# A nanobody against a Bacillota histidine kinase domain

The target is a signal transduction histidine kinase dimerisation/phosphoacceptor domain-containing protein from Bacillota.

Target sequence: MDKLTEESDEEITLSPELDFMENKLNQIKNYLEKQKKAALDAEQRKNDLVVYLAHDIKTPLTSVIGYLSLLDEAPDMPPEQKVKYVGITLEKAGNNI

Starting nanobody, numbered sequentially along the chain: EVQLVESGGGLVQAGGSLRLSCAASGFTVSDSVVTWYRQAPGKEREWVAAIFNDGVLLYADSVKGRFTISRDNSKNTVYLQMNSLKPEDTAVYYCNVKTIDDSLSILSYWGQGTQVTVSS

Every structure here, and every gain, loss or lack of change in binding, is a computational estimate rather than a measurement.

## The CDRs along the target helix

The first candidate, D31F/F52A/I100T/I106L, seems to hurt predicted binding badly. In the starting binder, F52 in CDR2 lies across target S63, G66, Y67 and L70, while D31 in CDR1 grazes target T62. In CDR3, I100 rests on target K58, L61 and T62, and I106 on target I65. The variant cannot be placed reliably on the target. Losing the broad phenyl ring is a plausible cause, but the four substitutions cannot be separated.

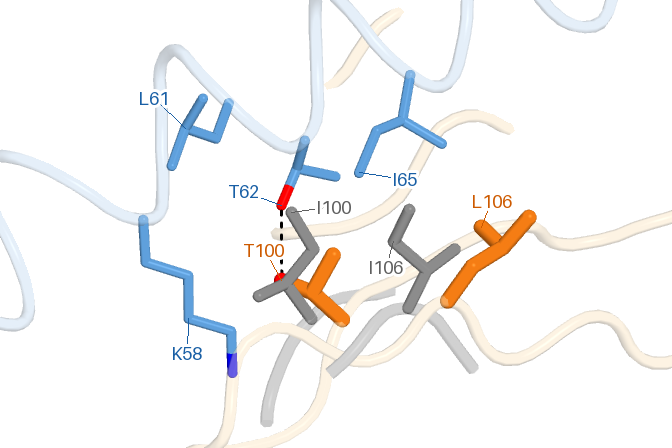
Binder I100T and I106L near target K58, L61, T62 and I65, with old side chains gray, new ones orange and target residues blue. In every panel, a dashed line is a polar contact in that particular model; the description keeps to bonds found in a majority of the models.

For predicted binding, T35P in CDR1 is beneficial, and this variant becomes the running best. Threonine and proline both only brush target L70, so the contacts do not explain the gain. Proline restricts the backbone and removes a hydroxyl, either of which might matter.

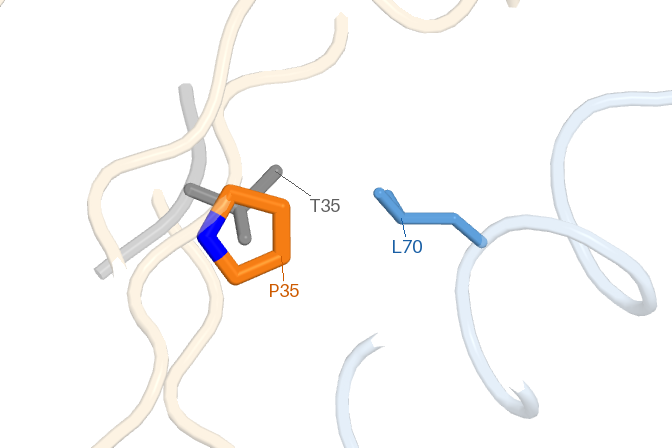
Binder T35P beside target L70.

The V33G/F52H/I100L/I106P variant is predicted to bind far less strongly than the running best. Binder V33 in CDR1 had covered target T62 and G66, next to the surfaces held by binder F52, I100 and I106, and now no convincing complex emerges. Glycine removes a side chain, histidine adds polarity and proline constrains CDR3, so the packing could suffer in several places.

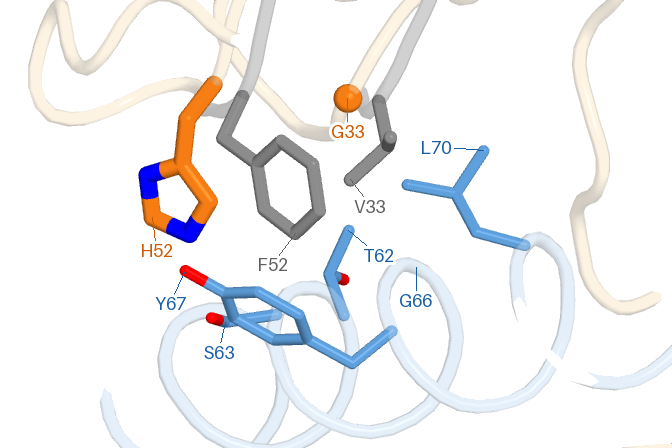
Binder F52H and V33G, overlaid on the earlier design's pose, with target T62, S63, G66, Y67 and L70.

## CDR3 and CDR2 around target T62

By the model's reckoning, the I100V variant is about as good a binder as the running best, which stays unchanged. Valine at this CDR3 position sits against target L61 and T62 just as isoleucine does. Both are nonpolar and beta-branched, and isoleucine's extra carbon appears dispensable.

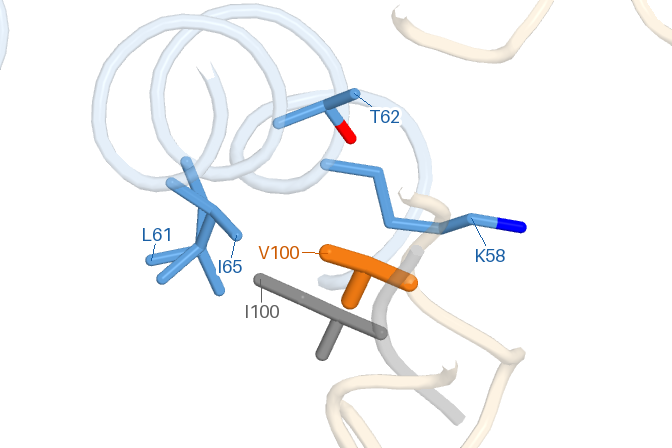
Binder I100V among target K58, L61, T62 and I65.

At the same position, I100Q seems to hurt modelled binding. Glutamine reaches target K58, L61 and I65, hydrogen-bonds to the side chain and backbone of target T62, and bonds through its own backbone to target K58. That looks richer than isoleucine's simple packing. However, an amide must shed water to enter an interface, and the new bonds may not repay that cost.

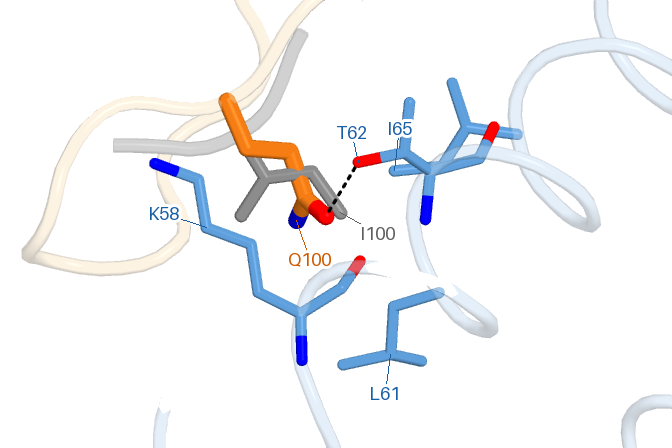
Binder I100Q among target K58, L61, T62 and I65.

N53A in CDR2 is detrimental to computed binding. The asparagine hydrogen-bonds to the backbone of target T59 and leans on target T62, whereas alanine makes no lasting contact. The neighbouring salt bridge from binder D54 to target K92 also disappears. Binder I100 picks up target I65, but this apparently does not replace the lost polar anchoring.

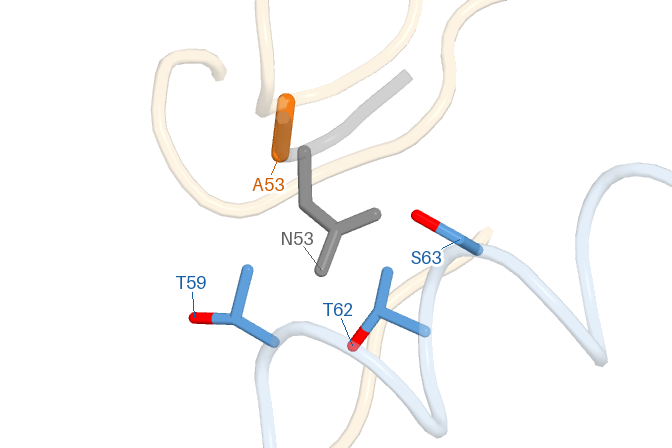
Binder N53A near target T59, T62 and S63.

## The face around target G66 and its flanks

The D31Y/F52Y/V56T/L58Y variant is expected to bind much less strongly. In the running best, binder D31 and V56 only skim target T62 and Y67, respectively. Binder F52 covers the central helix face, and L58 in CDR2 sits against target Y67 and Y85. Three new tyrosines might crowd the interface, but there is no dependable bound structure in which to check.

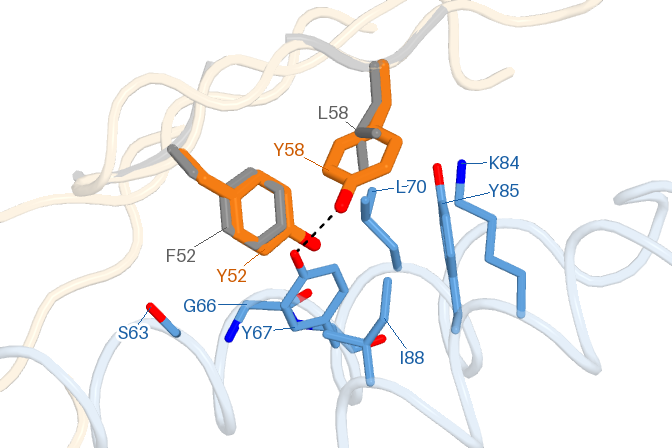
Binder F52Y and L58Y with target residues including G66, Y67, L70 and Y85.

The model makes V33L/F52Y/Y59A/N96H a far weaker binder than the running best. Binder Y59 in CDR2 and N96 in CDR3 had only marginal contact, with target Q81 and E73, respectively. Binder V33 and F52 both met target G66, where the lack of a side chain allows a close approach. Enlarging both could spoil that fit, though the variant's position is too uncertain to say.

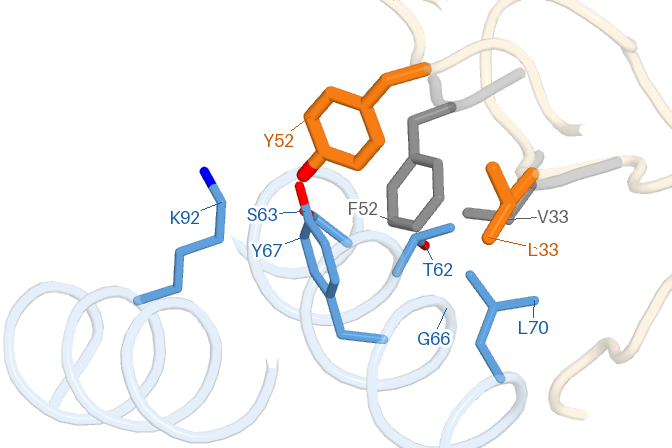
Binder F52Y and V33L, superimposed on the earlier design's pose, near target T62, S63, G66, Y67 and L70.

V33R/D54F/D102N/I106L seems to damage predicted binding severely. It removes the acids that pair binder D54 with target K92 and binder D102, in CDR3, with target K58. It also puts a long cation where binder V33 met target T62 and G66, and reshapes the side chain on target I65. No clear binding mode remains, and no single substitution can be blamed.

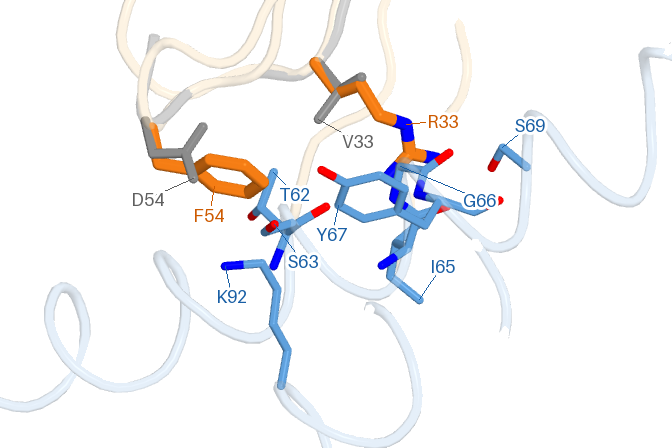
Binder V33R and D54F, laid over the earlier design's pose, with target residues including T62, G66 and K92.

## CDR2 and its neighbours

For modelled binding, F52I is detrimental. Isoleucine keeps the contacts with target S63 and Y67 but gives up G66 and L70. Binder N53 gains hydrogen bonds to target S63, and binder framework residue D61 meets target P78, without making up the difference. Hydrophobicity alone seems insufficient here, and the reach of the flat ring probably matters.

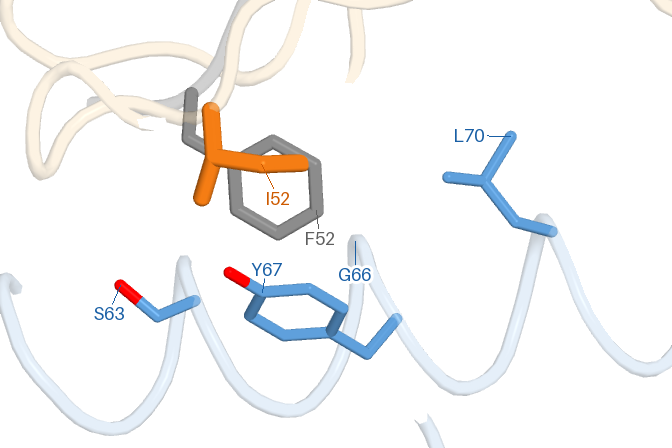
Binder F52I facing target S63, G66, Y67 and L70.

The N53D variant probably binds less strongly, according to the prediction. Aspartate still rests on target T62 and forms a hydrogen bond to target S63, but the bond to the backbone of target T59 is gone. Asparagine's amide can donate a hydrogen to a backbone carbonyl and a carboxylate cannot, which may be why matching the shape is not enough.

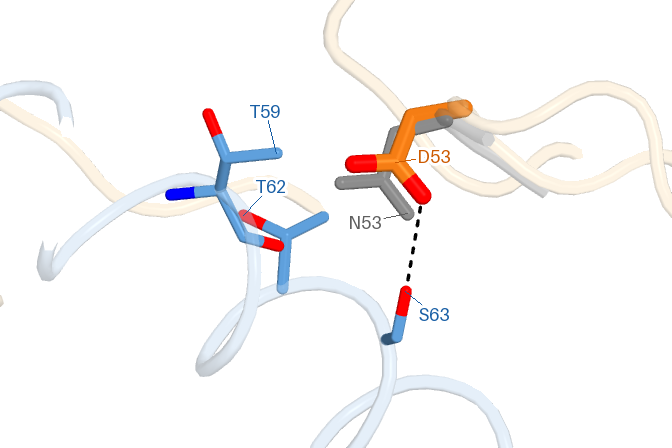
Binder N53D near target T59, T62 and S63.

As computed, the Y59N variant binds about as well as the running best, and it is not carried forward. This CDR2 tyrosine lightly touches target Q81, and asparagine is similarly tenuous against target Q81 and Y85. The side chain appears to contribute little.

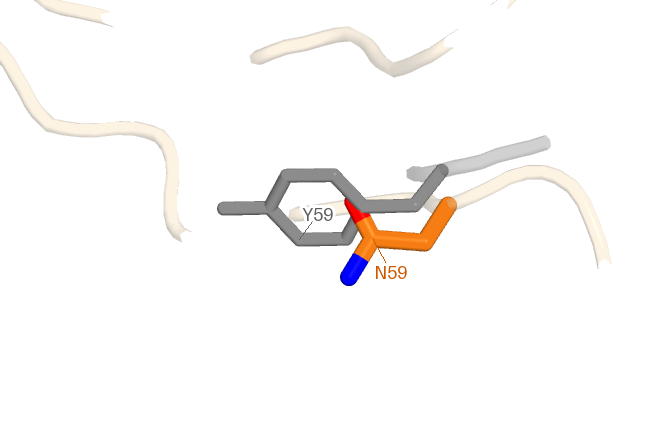
Binder Y59N, with no target residue close enough to draw.

V33Q/F52K/I100Q/I106W seems to hurt predicted binding greatly. The original nonpolar side chains cover the target helix from L61 to L70. Three become polar or charged and the fourth much bulkier, leaving no trustworthy arrangement of the complex. I100Q was already unfavourable alone, but its share of this larger loss is unknown.

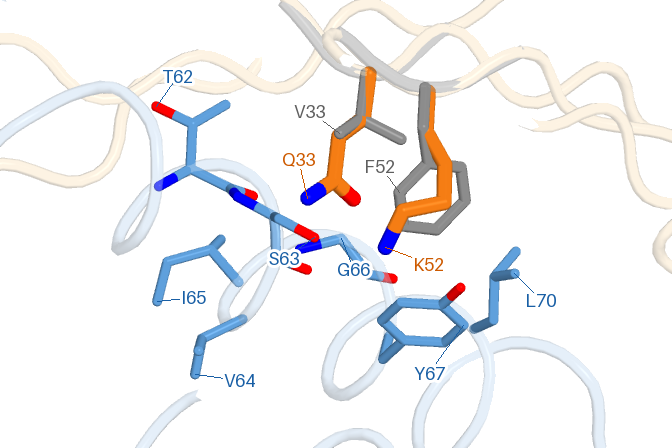
Binder F52K and V33Q, overlaid on the earlier design's pose, along target T62 through Y67 and L70.

F52Y/N96V/K98G/D101I is highly detrimental to computed binding. In CDR3, K98 had lain against target S69 and formed a salt bridge with target E73, while binder N96 and D101 hardly engaged the target. Glycine removes that bridge and may loosen the loop, but the variant docks too uncertainly to tell. Every candidate containing F52Y has fared badly, although none tests it alone.

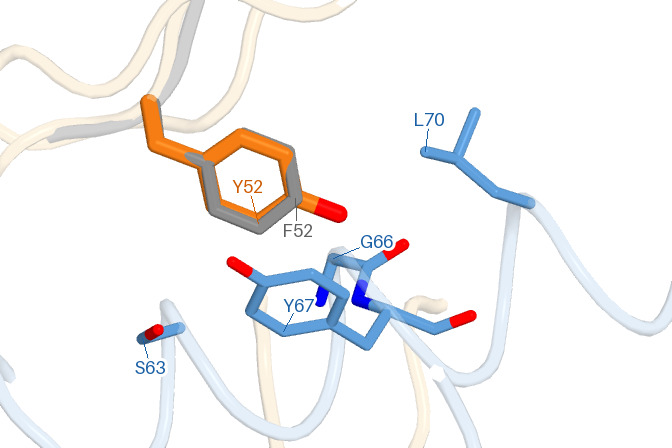
Binder F52Y, superimposed on the earlier design's pose, facing target S63, G66, Y67 and L70.

The single F52H variant is predicted to bind far less strongly. Histidine stays on target G66 and Y67 but loses S63 and L70. New packing by binder N53, D61 and I100, on target S63, P78 and I65 respectively, does not rescue it. Both histidine and isoleucine let go of target L70, and histidine's polarity may explain its steeper penalty.

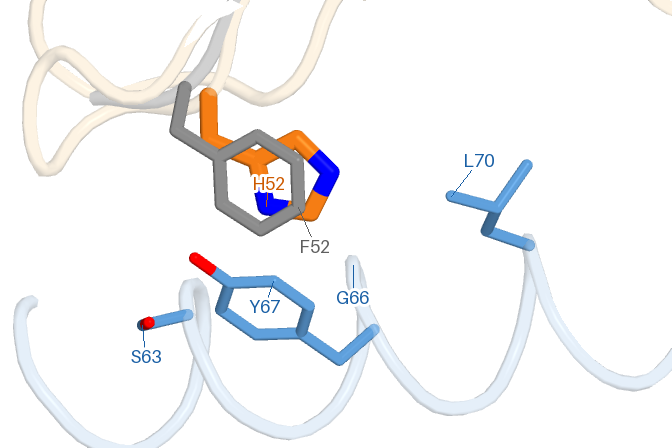
Binder F52H facing target S63, G66, Y67 and L70.

By the model's reckoning, N53R gives a weaker binder than the running best. Arginine hydrogen-bonds to target H55 and T59 and lies along target T59 and T62, yet it lacks asparagine's bond to the T59 backbone. Alanine, aspartate and arginine all lose that bond and all fall short, which suggests that it is the important one.

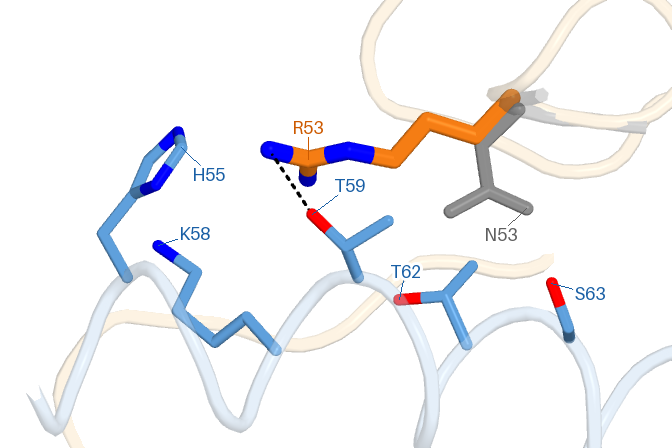
Binder N53R with target H55, K58, T59, T62 and S63.

L58E in CDR2 seems to help predicted binding, and it joins T35P in the running best. Leucine simply rested against target Y67 and Y85. Glutamate preserves that packing, hydrogen-bonds to both tyrosines and forms a salt bridge with target K84, while binder N53 gains a bond to target S63. The likely advantage is that the methylenes do leucine's job while the carboxylate finds complementary partners.

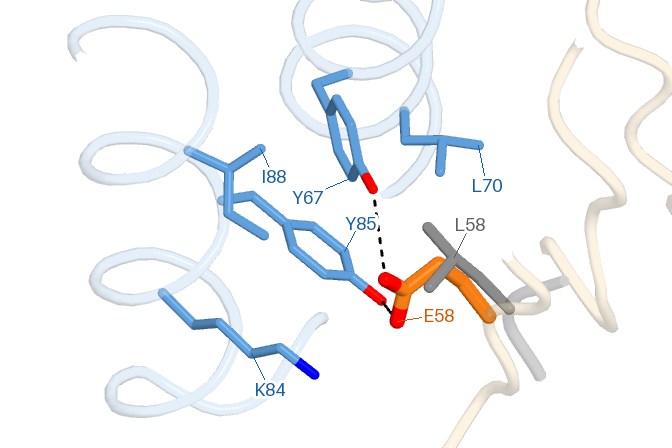
Binder L58E among target Y67, L70, K84, Y85 and I88.

## CDR3, the framework and CDR1

For modelled binding, V56P/K98I/I100V/S108D is beneficial, and all four substitutions enter the running best. Binder position 98 trades its contact with target S69 and its salt bridge to target E73 for nonpolar packing on target I65. Binder framework residue R45 now pairs with E73 instead. Binder V100 keeps target L61 and T62 and exchanges I65 for K58. Binder P56, like the valine before it, only grazes target Y67, and binder position 108 makes no persistent contact either way.

Elsewhere, binder P35 and A50 settle onto target L70, while hydrogen bonds from binder Y37 to target E73 and from binder N53 to target S63 are lost. Better nonpolar coverage of the helix may account for the gain, but no one substitution can take the credit.

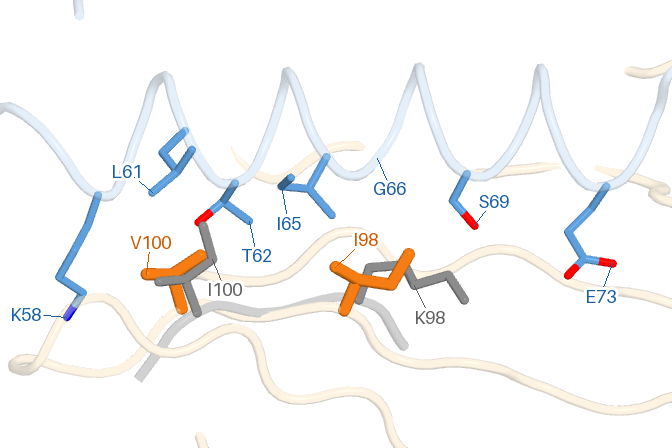
Binder I100V and K98I with target residues including K58, L61, T62, I65, S69 and E73.

The S32R variant is expected to bind less strongly, so serine stays. This CDR1 serine sits at the fringe of target T62, and arginine finds no stable partner. Binder P35 also loses its packing on target L70, hinting that the larger residue disturbs how CDR1 sits.

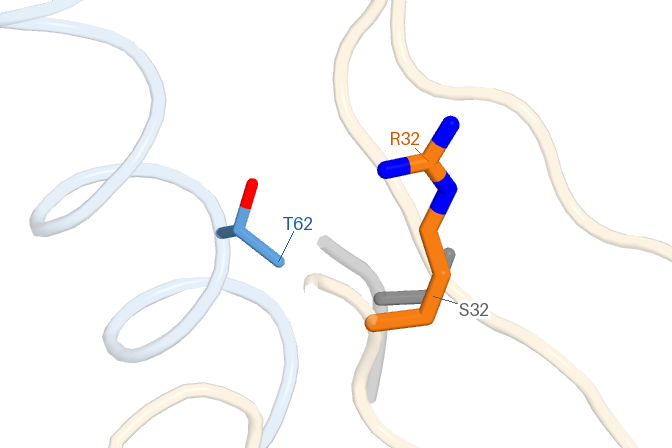
Binder S32R near target T62.

## The interface as a whole

The overall best design carries T35P/V56P/L58E/K98I/I100V/S108D. It is predicted to bind far better than the starting nanobody, with moderate confidence in the modelled interface.

Final sequence: EVQLVESGGGLVQAGGSLRLSCAASGFTVSDSVVPWYRQAPGKEREWVAAIFNDGPLEYADSVKGRFTISRDNSKNTVYLQMNSLKPEDTAVYYCNVITVDDSLSILDYWGQGTQVTVSS

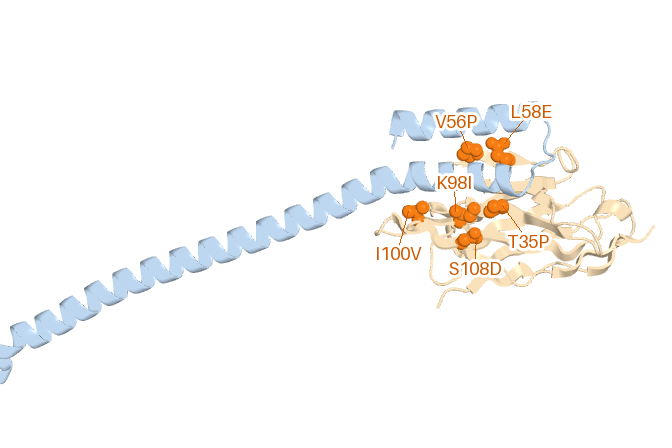
The whole final complex, with the target pale blue, the binder pale orange and side chains that differ from the start shown as orange spheres.

The predictions favour a closely fitted nonpolar surface along the target helix from L61 to L70. At its centre is binder F52, spanning target S63, G66, Y67 and L70, where neither isoleucine nor histidine substitutes well. Binder position 100 suits isoleucine or valine. The best design completes this surface with binder V33 on target T62 and G66, binder I98 and I106 on target I65, and binder P35, W47 and A50 on target L70. Of these supporting residues, only the proline was tested alone.

Around that core, the predictions favour polar groups with specific partners: asparagine at binder position 53 for the backbone of target T59, and glutamate at binder position 58 for target Y67, K84 and Y85. Binder R45, D54 and D102 pair with target E73, K92 and K58, respectively, though their individual worth is untested.

The predictions argue against replacing binder F52 or N53, placing glutamine at binder position 100, or putting arginine at binder position 32. New hydrogen bonds look most useful when, as with L58E, they add to the contacts a position already makes.